Scientist: What surface does the binder cover on this E2 ubiquitin-conjugating enzyme from Basidiomycota?

Colleague: A face of beta strands, the loops around them and the nearby C-terminal end. All structures and binding effects here are computed, not measured.

Scientist: The target sequence is MSKPSTPNASNTLLLRRQLTELTKRPVEGFSAGLVDDDNLYEWEILIIGPPDTLYEGGFYKARLSFPPEFPLLPPKMRFITQMWHPNIYPDGVVCVSILHAPGNDQYGYEEAGERWMPVHTVESILISVISLLSSDTPNLDSPANVDAAKEVRNDIEAYRKKVRRLARKSAEDAFD

The starting minibinder, 75 residues long, is GSTELLPRGAFVYHDAMRKLRKLKDPAARRRVLEEARDFIRRVLEATAGDTTERSEFYASALRKMLGKIERLLAQ

Predicted starting complex, target first:
């Protein structure tokens, strides 16, 4: 009896339109496609590490999973490629405010305009993630990866070295 | 320019590999691989004069992708 919400036709058309727009006007730094052409709710993403950042040279594969309630609720983004970042969980789940569902932050730690809103697109999500990777100042106050946050605080050179090592590994692994 | 064209090669590769996961017909699989191969070759040829570090990074990645496609076509 307890069955997840069924996607409606309007939500499906929205996802198709966004995929079409990304295919028509590719954005530098990432590529998006469906894991399975029959399922608009599971996307695979390739992110090319931004130049002049610690992630330069990396090829990062991720999954973007949309709930049936999209666009009222945000998708979940998870890196398949191994990542080392204070705002990315050890299992790859990305923790950025644009992907936080409304109403779950009763203490107001994030500005309302930075949280998920139904007007956000896949492109805006990916731009926000690229911005996260490009920032020299990751959020250390509520880290998704406590160990990475500790390294940023206490041994920035070890942090940078590990990020660079993983970027090289991602490039080696991306073509297997 | 090279900054737009080289990334398109990587995206064509990614799209091709995605299509192959579902595609069963050997002739259709071969066409997907050949189209991706030909596109990546043209991108590498068209951008060969750009020796910037950024362009060489993308080109190096594309050469690895091309190698993978060629191995798949040889099977």
């Amino acid at each position: 009896m307890s069955k997840p919400s069924t996607p409606n036709a309007s939500n499906t058309l929205l996802l198709r339109r966004q995929l079409t727009e990304l295919t028509k006007r590719p954005v530098e730094g990432f590529s998006a496609g469906l894991v399975d052409d029959d399922n608009l709710y599971e996307w695979e993403i390739l992110i090319i590490g931004p130049p002049d950042t610690l992630y330069e040279g990396g090829f990062y594969k991720a999954r973007l999973s949309f709930p049936p309630e999209f666009p009222l609720l945000p998708p979940k983004m998870r890196f398949i490629t191994q990542m080392w970042h204070p705002n990315i969980y050890p299992d790859g789940v990305v923790c950025v405010s644009i992907l936080h569902a409304p109403g779950n932050d009763q203490y107001g730690y994030e500005e309302a305009g930075e949280r998920w809103m139904p007007v956000h697109t896949v492109e805006s999500i990916l731009i926000s993630v690229i911005s996260l990777l490009s920032s020299d100042t990751p959020n250390l106050d509520s880290p998704a990866n406590v160990d990475a946050a500790k390294e940023v605080r206490n041994d920035i050179e070890a942090y940078r070295k590990k990020v660079r090592r993983l970027a090289r590994k991602s490039a080696e692994d991306a073509f297997d | 320019g090279s900054t737009e064209l080289l990334p398109r090669g990587a995206f064509v590769y990614h799209d091709a590999m995605r299509k192959l996961r579902k595609l069963k017909d050997p002739a259709a699989r071969r066409r997907v691989l050949e189209e991706a191969r030909d596109f990546i070759r043209r991108v590498l040829e068209a951008t060969a004069g750009d020796t910037t570090e950024r362009s060489e990074f993308y080109a190096s990645a594309l050469r690895k992708m091309l190698g993978k496609i060629e191995r798949l076509l040889a099977q």

What does K68R in the binder's helix 3 do?

Colleague: The starting design has no reliable pose, so K68 has no known partner. Predicted binding is about the same with arginine. The pose remains uncertain, and our template, the best design so far, keeps lysine.

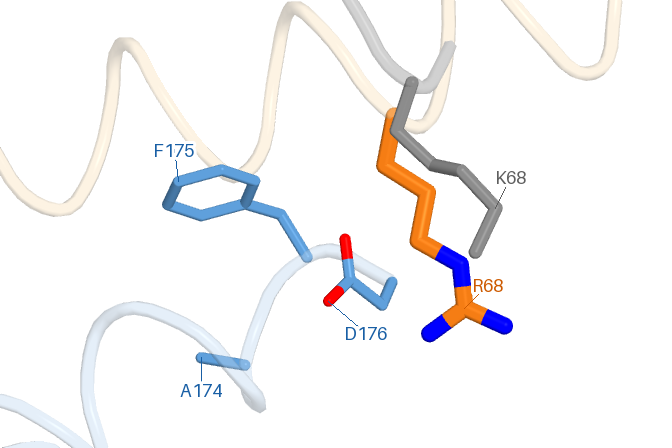
K68R near target A174, F175 and D176, with the old side chain gray, the new one orange and the target's residues blue. In every panel, a dashed line is a polar contact in that particular model; some don't hold up in repeat predictions, and the text doesn't count them.

Scientist: And H14R, in helix 1?

Colleague: H14 has no dependable contacts yet either. This design is predicted to bind more weakly, and without a settled pose the cause is unclear. Histidine stays.

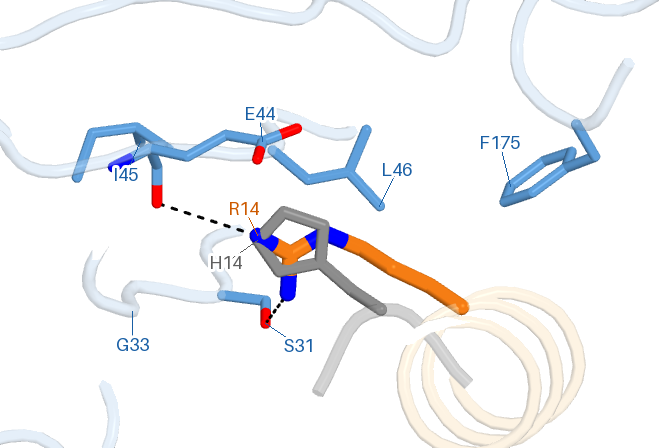
H14R with target S31, G33, E44, I45, L46 and F175.

Scientist: What about K22R, further along that helix?

Colleague: K22's partners are likewise unknown. Predicted binding hardly changes. Exchanging one positive side chain for another leaves the pose unresolved, and the substitution is not kept.

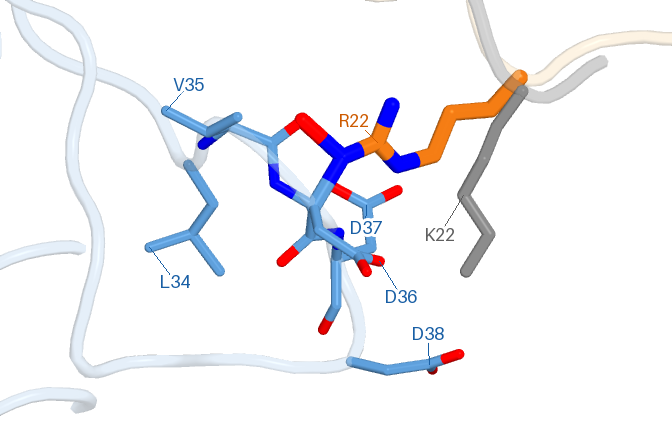
K22R with target L34, V35, D36, D37 and D38.

Scientist: Suppose that position becomes hydrophobic, with K22I?

Colleague: Starting from the same unplaced lysine, the design is predicted to bind about as well. I22 only grazes the target's V35, D36 and D37, a mostly acidic stretch that probably offers it little. We keep K22.

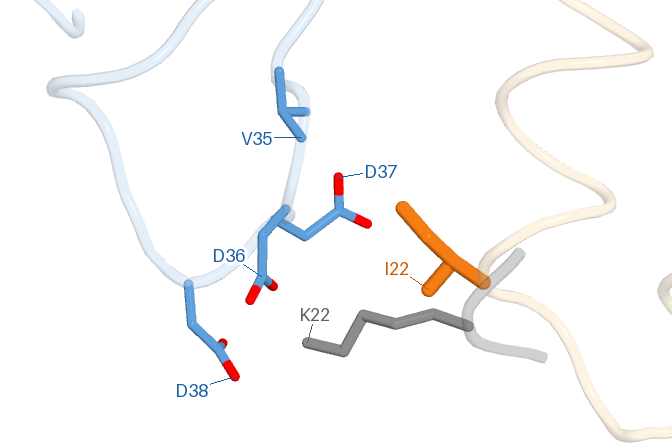
K22I with target V35, D36, D37 and D38.

Scientist: How does K64L fare in helix 3?

Colleague: K64 has no assignable contact at this stage. With leucine, binding is predicted to be weaker. There is still no trustworthy pose to explain why, and lysine remains.

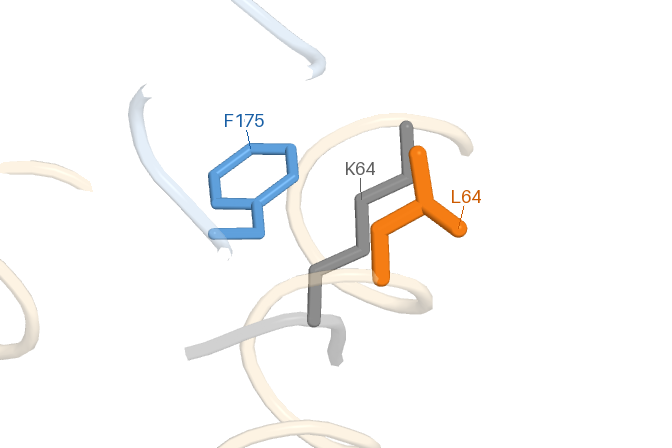
K64L beside target F175.

Scientist: And A61I, a turn earlier?

Colleague: A61 also lacks a defined partner. This design is predicted to bind far more tightly and becomes the template. It now has a credible pose, with I61 against the target's F59 and A171. The larger, branched side chain probably fills a hydrophobic space that alanine cannot, anchoring the helix.

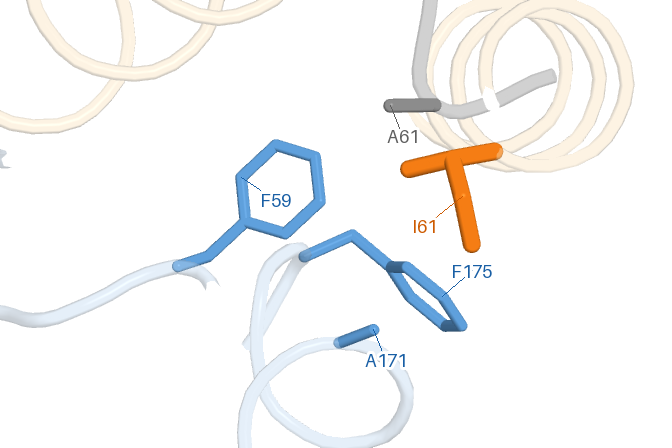
A61I with target F59, A171 and F175.

Scientist: What happens with Y58R?

Colleague: In the template, Y58 of helix 3 rests on the target's I48 and F59. The arginine design is predicted to bind far more weakly, and the pose becomes uncertain again. A flexible, charged side chain is probably a poor replacement for a ring on that hydrophobic patch. Y58 stays.

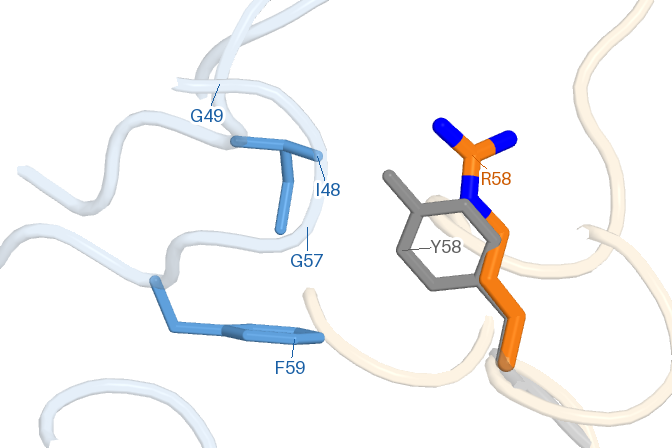
Y58R, laid onto the earlier design's pose, with target I48, G49, G57 and F59.

Scientist: And its neighbor, with F57Y?

Colleague: The binder's F57 lies against the target's G57. Tyrosine is predicted to bind more tightly, so we carry it forward. Y57 keeps that packing and adds a hydrogen bond to the G57 backbone. Glycine leaves its backbone accessible, and the added hydroxyl likely takes advantage of that.

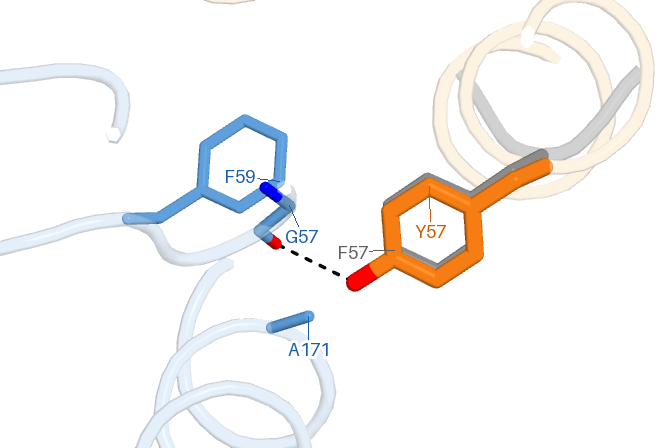
F57Y with target G57, F59 and A171.

Scientist: Back in helix 1, what does A10F do?

Colleague: A10 sits against the target's F59. The prediction is weaker binding, so alanine stays. F10 reaches both I48 and F59, but the binder's R18 loses its packing on E44, K22 its hydrogen bond to the V35 backbone, and Y58 its contact with I48. The ring may be too bulky, gaining a local contact while displacing others.

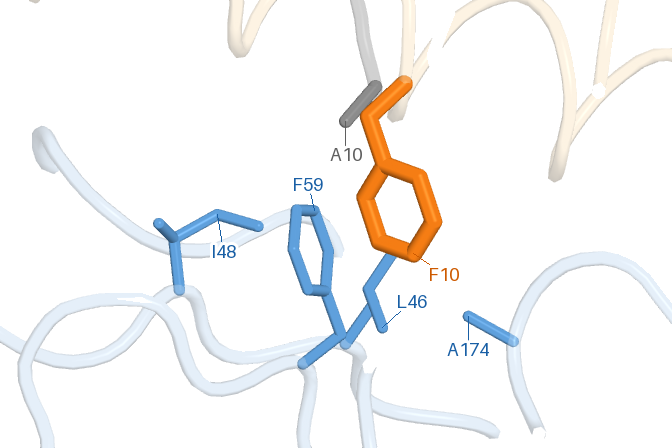
A10F with target L46, I48, F59 and A174.

Scientist: What about R18F?

Colleague: R18, in helix 1, lies along the target's G33 and E44. With phenylalanine, the design is predicted to bind far more weakly. F18 touches the same residues, but the binder's H14 loses its hydrogen bond and packing with E44, and its E4 moves away from the like-charged E28. A nonpolar ring probably suits the acidic surroundings of E44 poorly. We retain arginine.

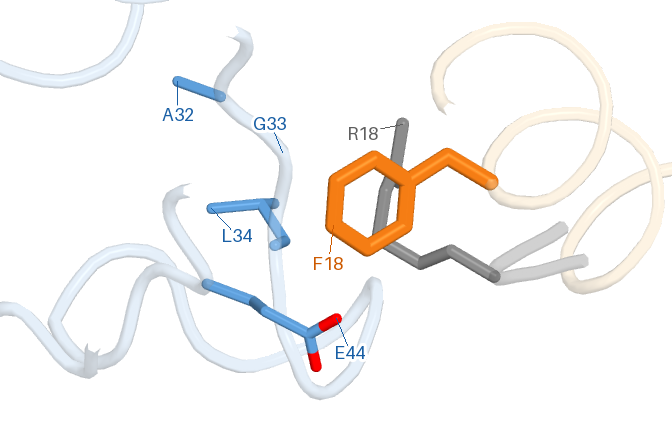
R18F with target A32, G33, L34 and E44.

Scientist: And P7T, near the start of helix 1?

Colleague: P7 contacts the target's I48. Tighter binding is predicted, and T7 joins the template. It still touches I48, while the binder's K22 loses its hydrogen bond to the V35 backbone, so the contacts do not explain the gain. Replacing a rigid proline may let the helix settle more favorably.

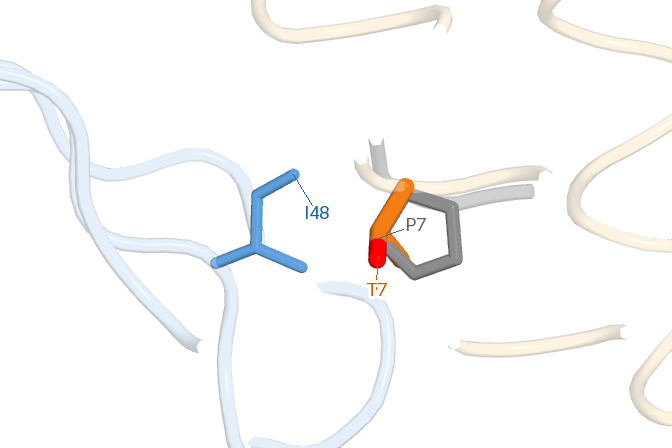
P7T beside target I48.

Scientist: How about E53Y, in helix 3?

Colleague: E53 makes no consistent contact with the target. The design is predicted to bind much as before. Y53 finds no lasting partner either, which probably explains the indifference. The template keeps glutamate.

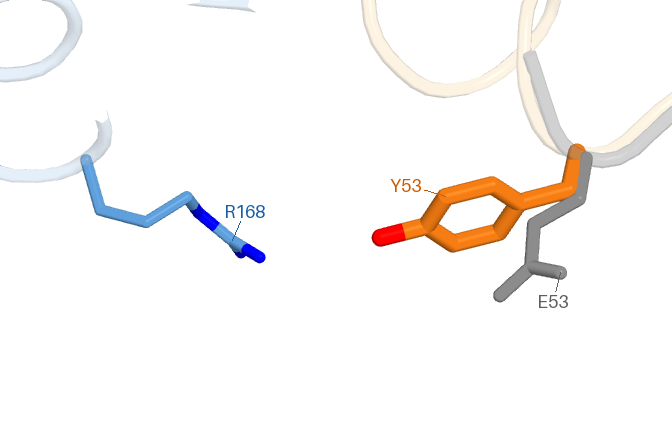
E53Y with target R168.

Scientist: What does F11A do?

Colleague: F11, in helix 1, spreads across the target's G29, F30, S31, L46 and I48. The alanine design is predicted to bind more weakly. A11 just brushes S31 and L46, and the binder's Y58 loses contact with I48. The ring seems to supply broad packing that a methyl group cannot, so F11 stays.

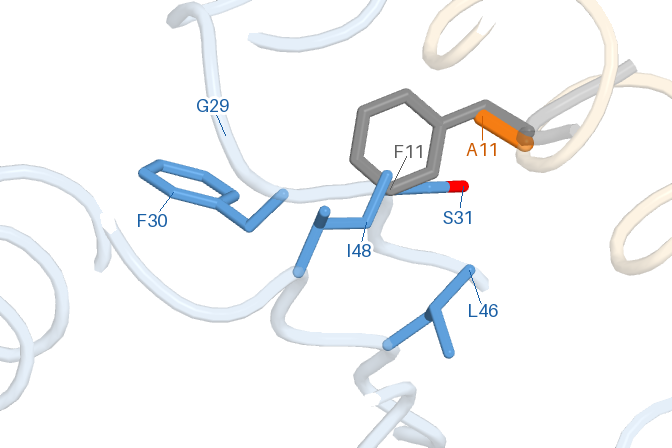
F11A with target G29, F30, S31, L46 and I48.

Scientist: And R8K, in the same helix?

Colleague: R8 has no regular partner on the target. Predicted binding is essentially unchanged. K8 has none either and preserves the charge, so there is probably little for the target to distinguish. R8 remains.

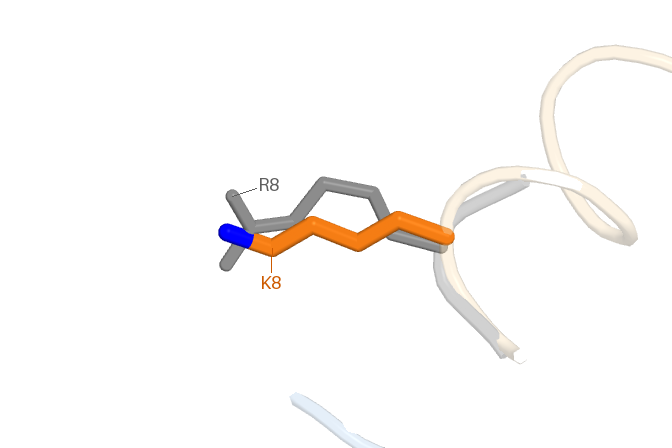
R8K, with no target residue close enough to be drawn.

Scientist: What does A10F do now that the template carries T7?

Colleague: A10 still contacts the target's F59. This time the design is predicted to bind far more weakly. F10 touches only F59, while the binder's H14 loses its hydrogen bond to E44 and its E4 leaves E28. Both templates point to a space too tight for a ring, and we keep alanine.

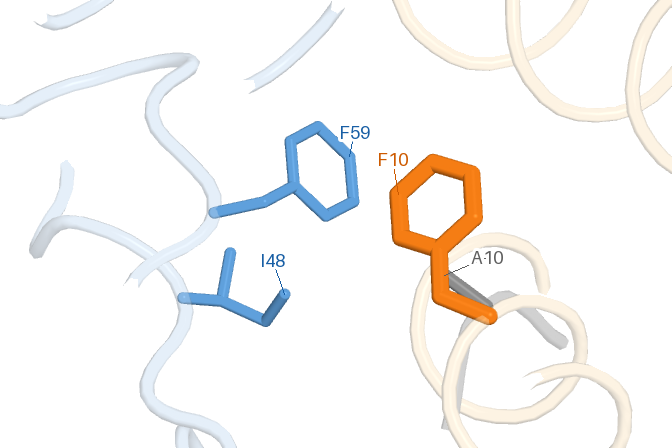
A10F with target I48 and F59.

Scientist: And Y13R?

Colleague: Y13, in helix 1, leans on the target's F175 and hydrogen bonds to its backbone. Arginine leaves predicted binding about level. R13 keeps both interactions and adds a hydrogen bond to the A174 backbone. Apparently either long side chain with a donor at its tip can serve. The template keeps Y13.

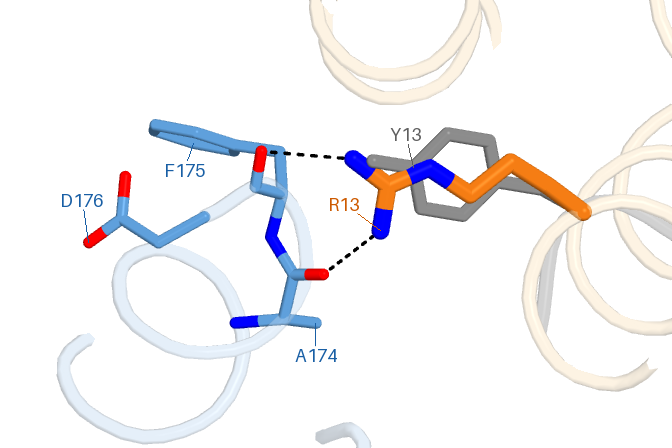
Y13R with target A174, F175 and D176.

Scientist: Which design is best overall?

Colleague: The one carrying A61I, F57Y and P7T. It has a confidently modelled interface and is predicted to bind far more tightly than the start.

Its sequence is GSTELLTRGAFVYHDAMRKLRKLKDPAARRRVLEEARDFIRRVLEATAGDTTERSEYYASILRKMLGKIERLLAQ

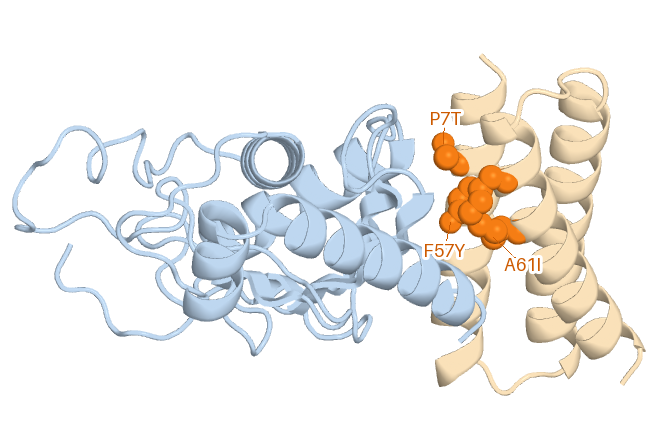
The whole final complex, with the target pale blue, the binder pale orange and the side chains that differ from the start as orange spheres.

Scientist: So what does this target want from a binder?

Colleague: The predictions favor hydrophobic cover for the target's L46, I48 and F59, shared between helices 1 and 3. On the binder, that means aromatic rings at 11 and 58, isoleucine at 61 and a small residue at 10. Threonine is preferred to proline at 7, and tyrosine at 57 reaches the target's G57 backbone.

Around that center, they favor polar and positive side chains. The binder's H14 hydrogen bonds to E44, and R18 to the L34 backbone. R21 forms a salt bridge with E44, K22 with D36, and R54 with D52 and E56, although no substitution shows that these bridges are needed. The binder's Y13, K64 and M65 cover the target's F175, with arginine also accepted at 13.

The predictions argue against bulk at binder position 10, shrinking 11, charge at 58 and a nonpolar ring at 18. H14R and K64L are also disfavored, though only in designs without a reliable pose.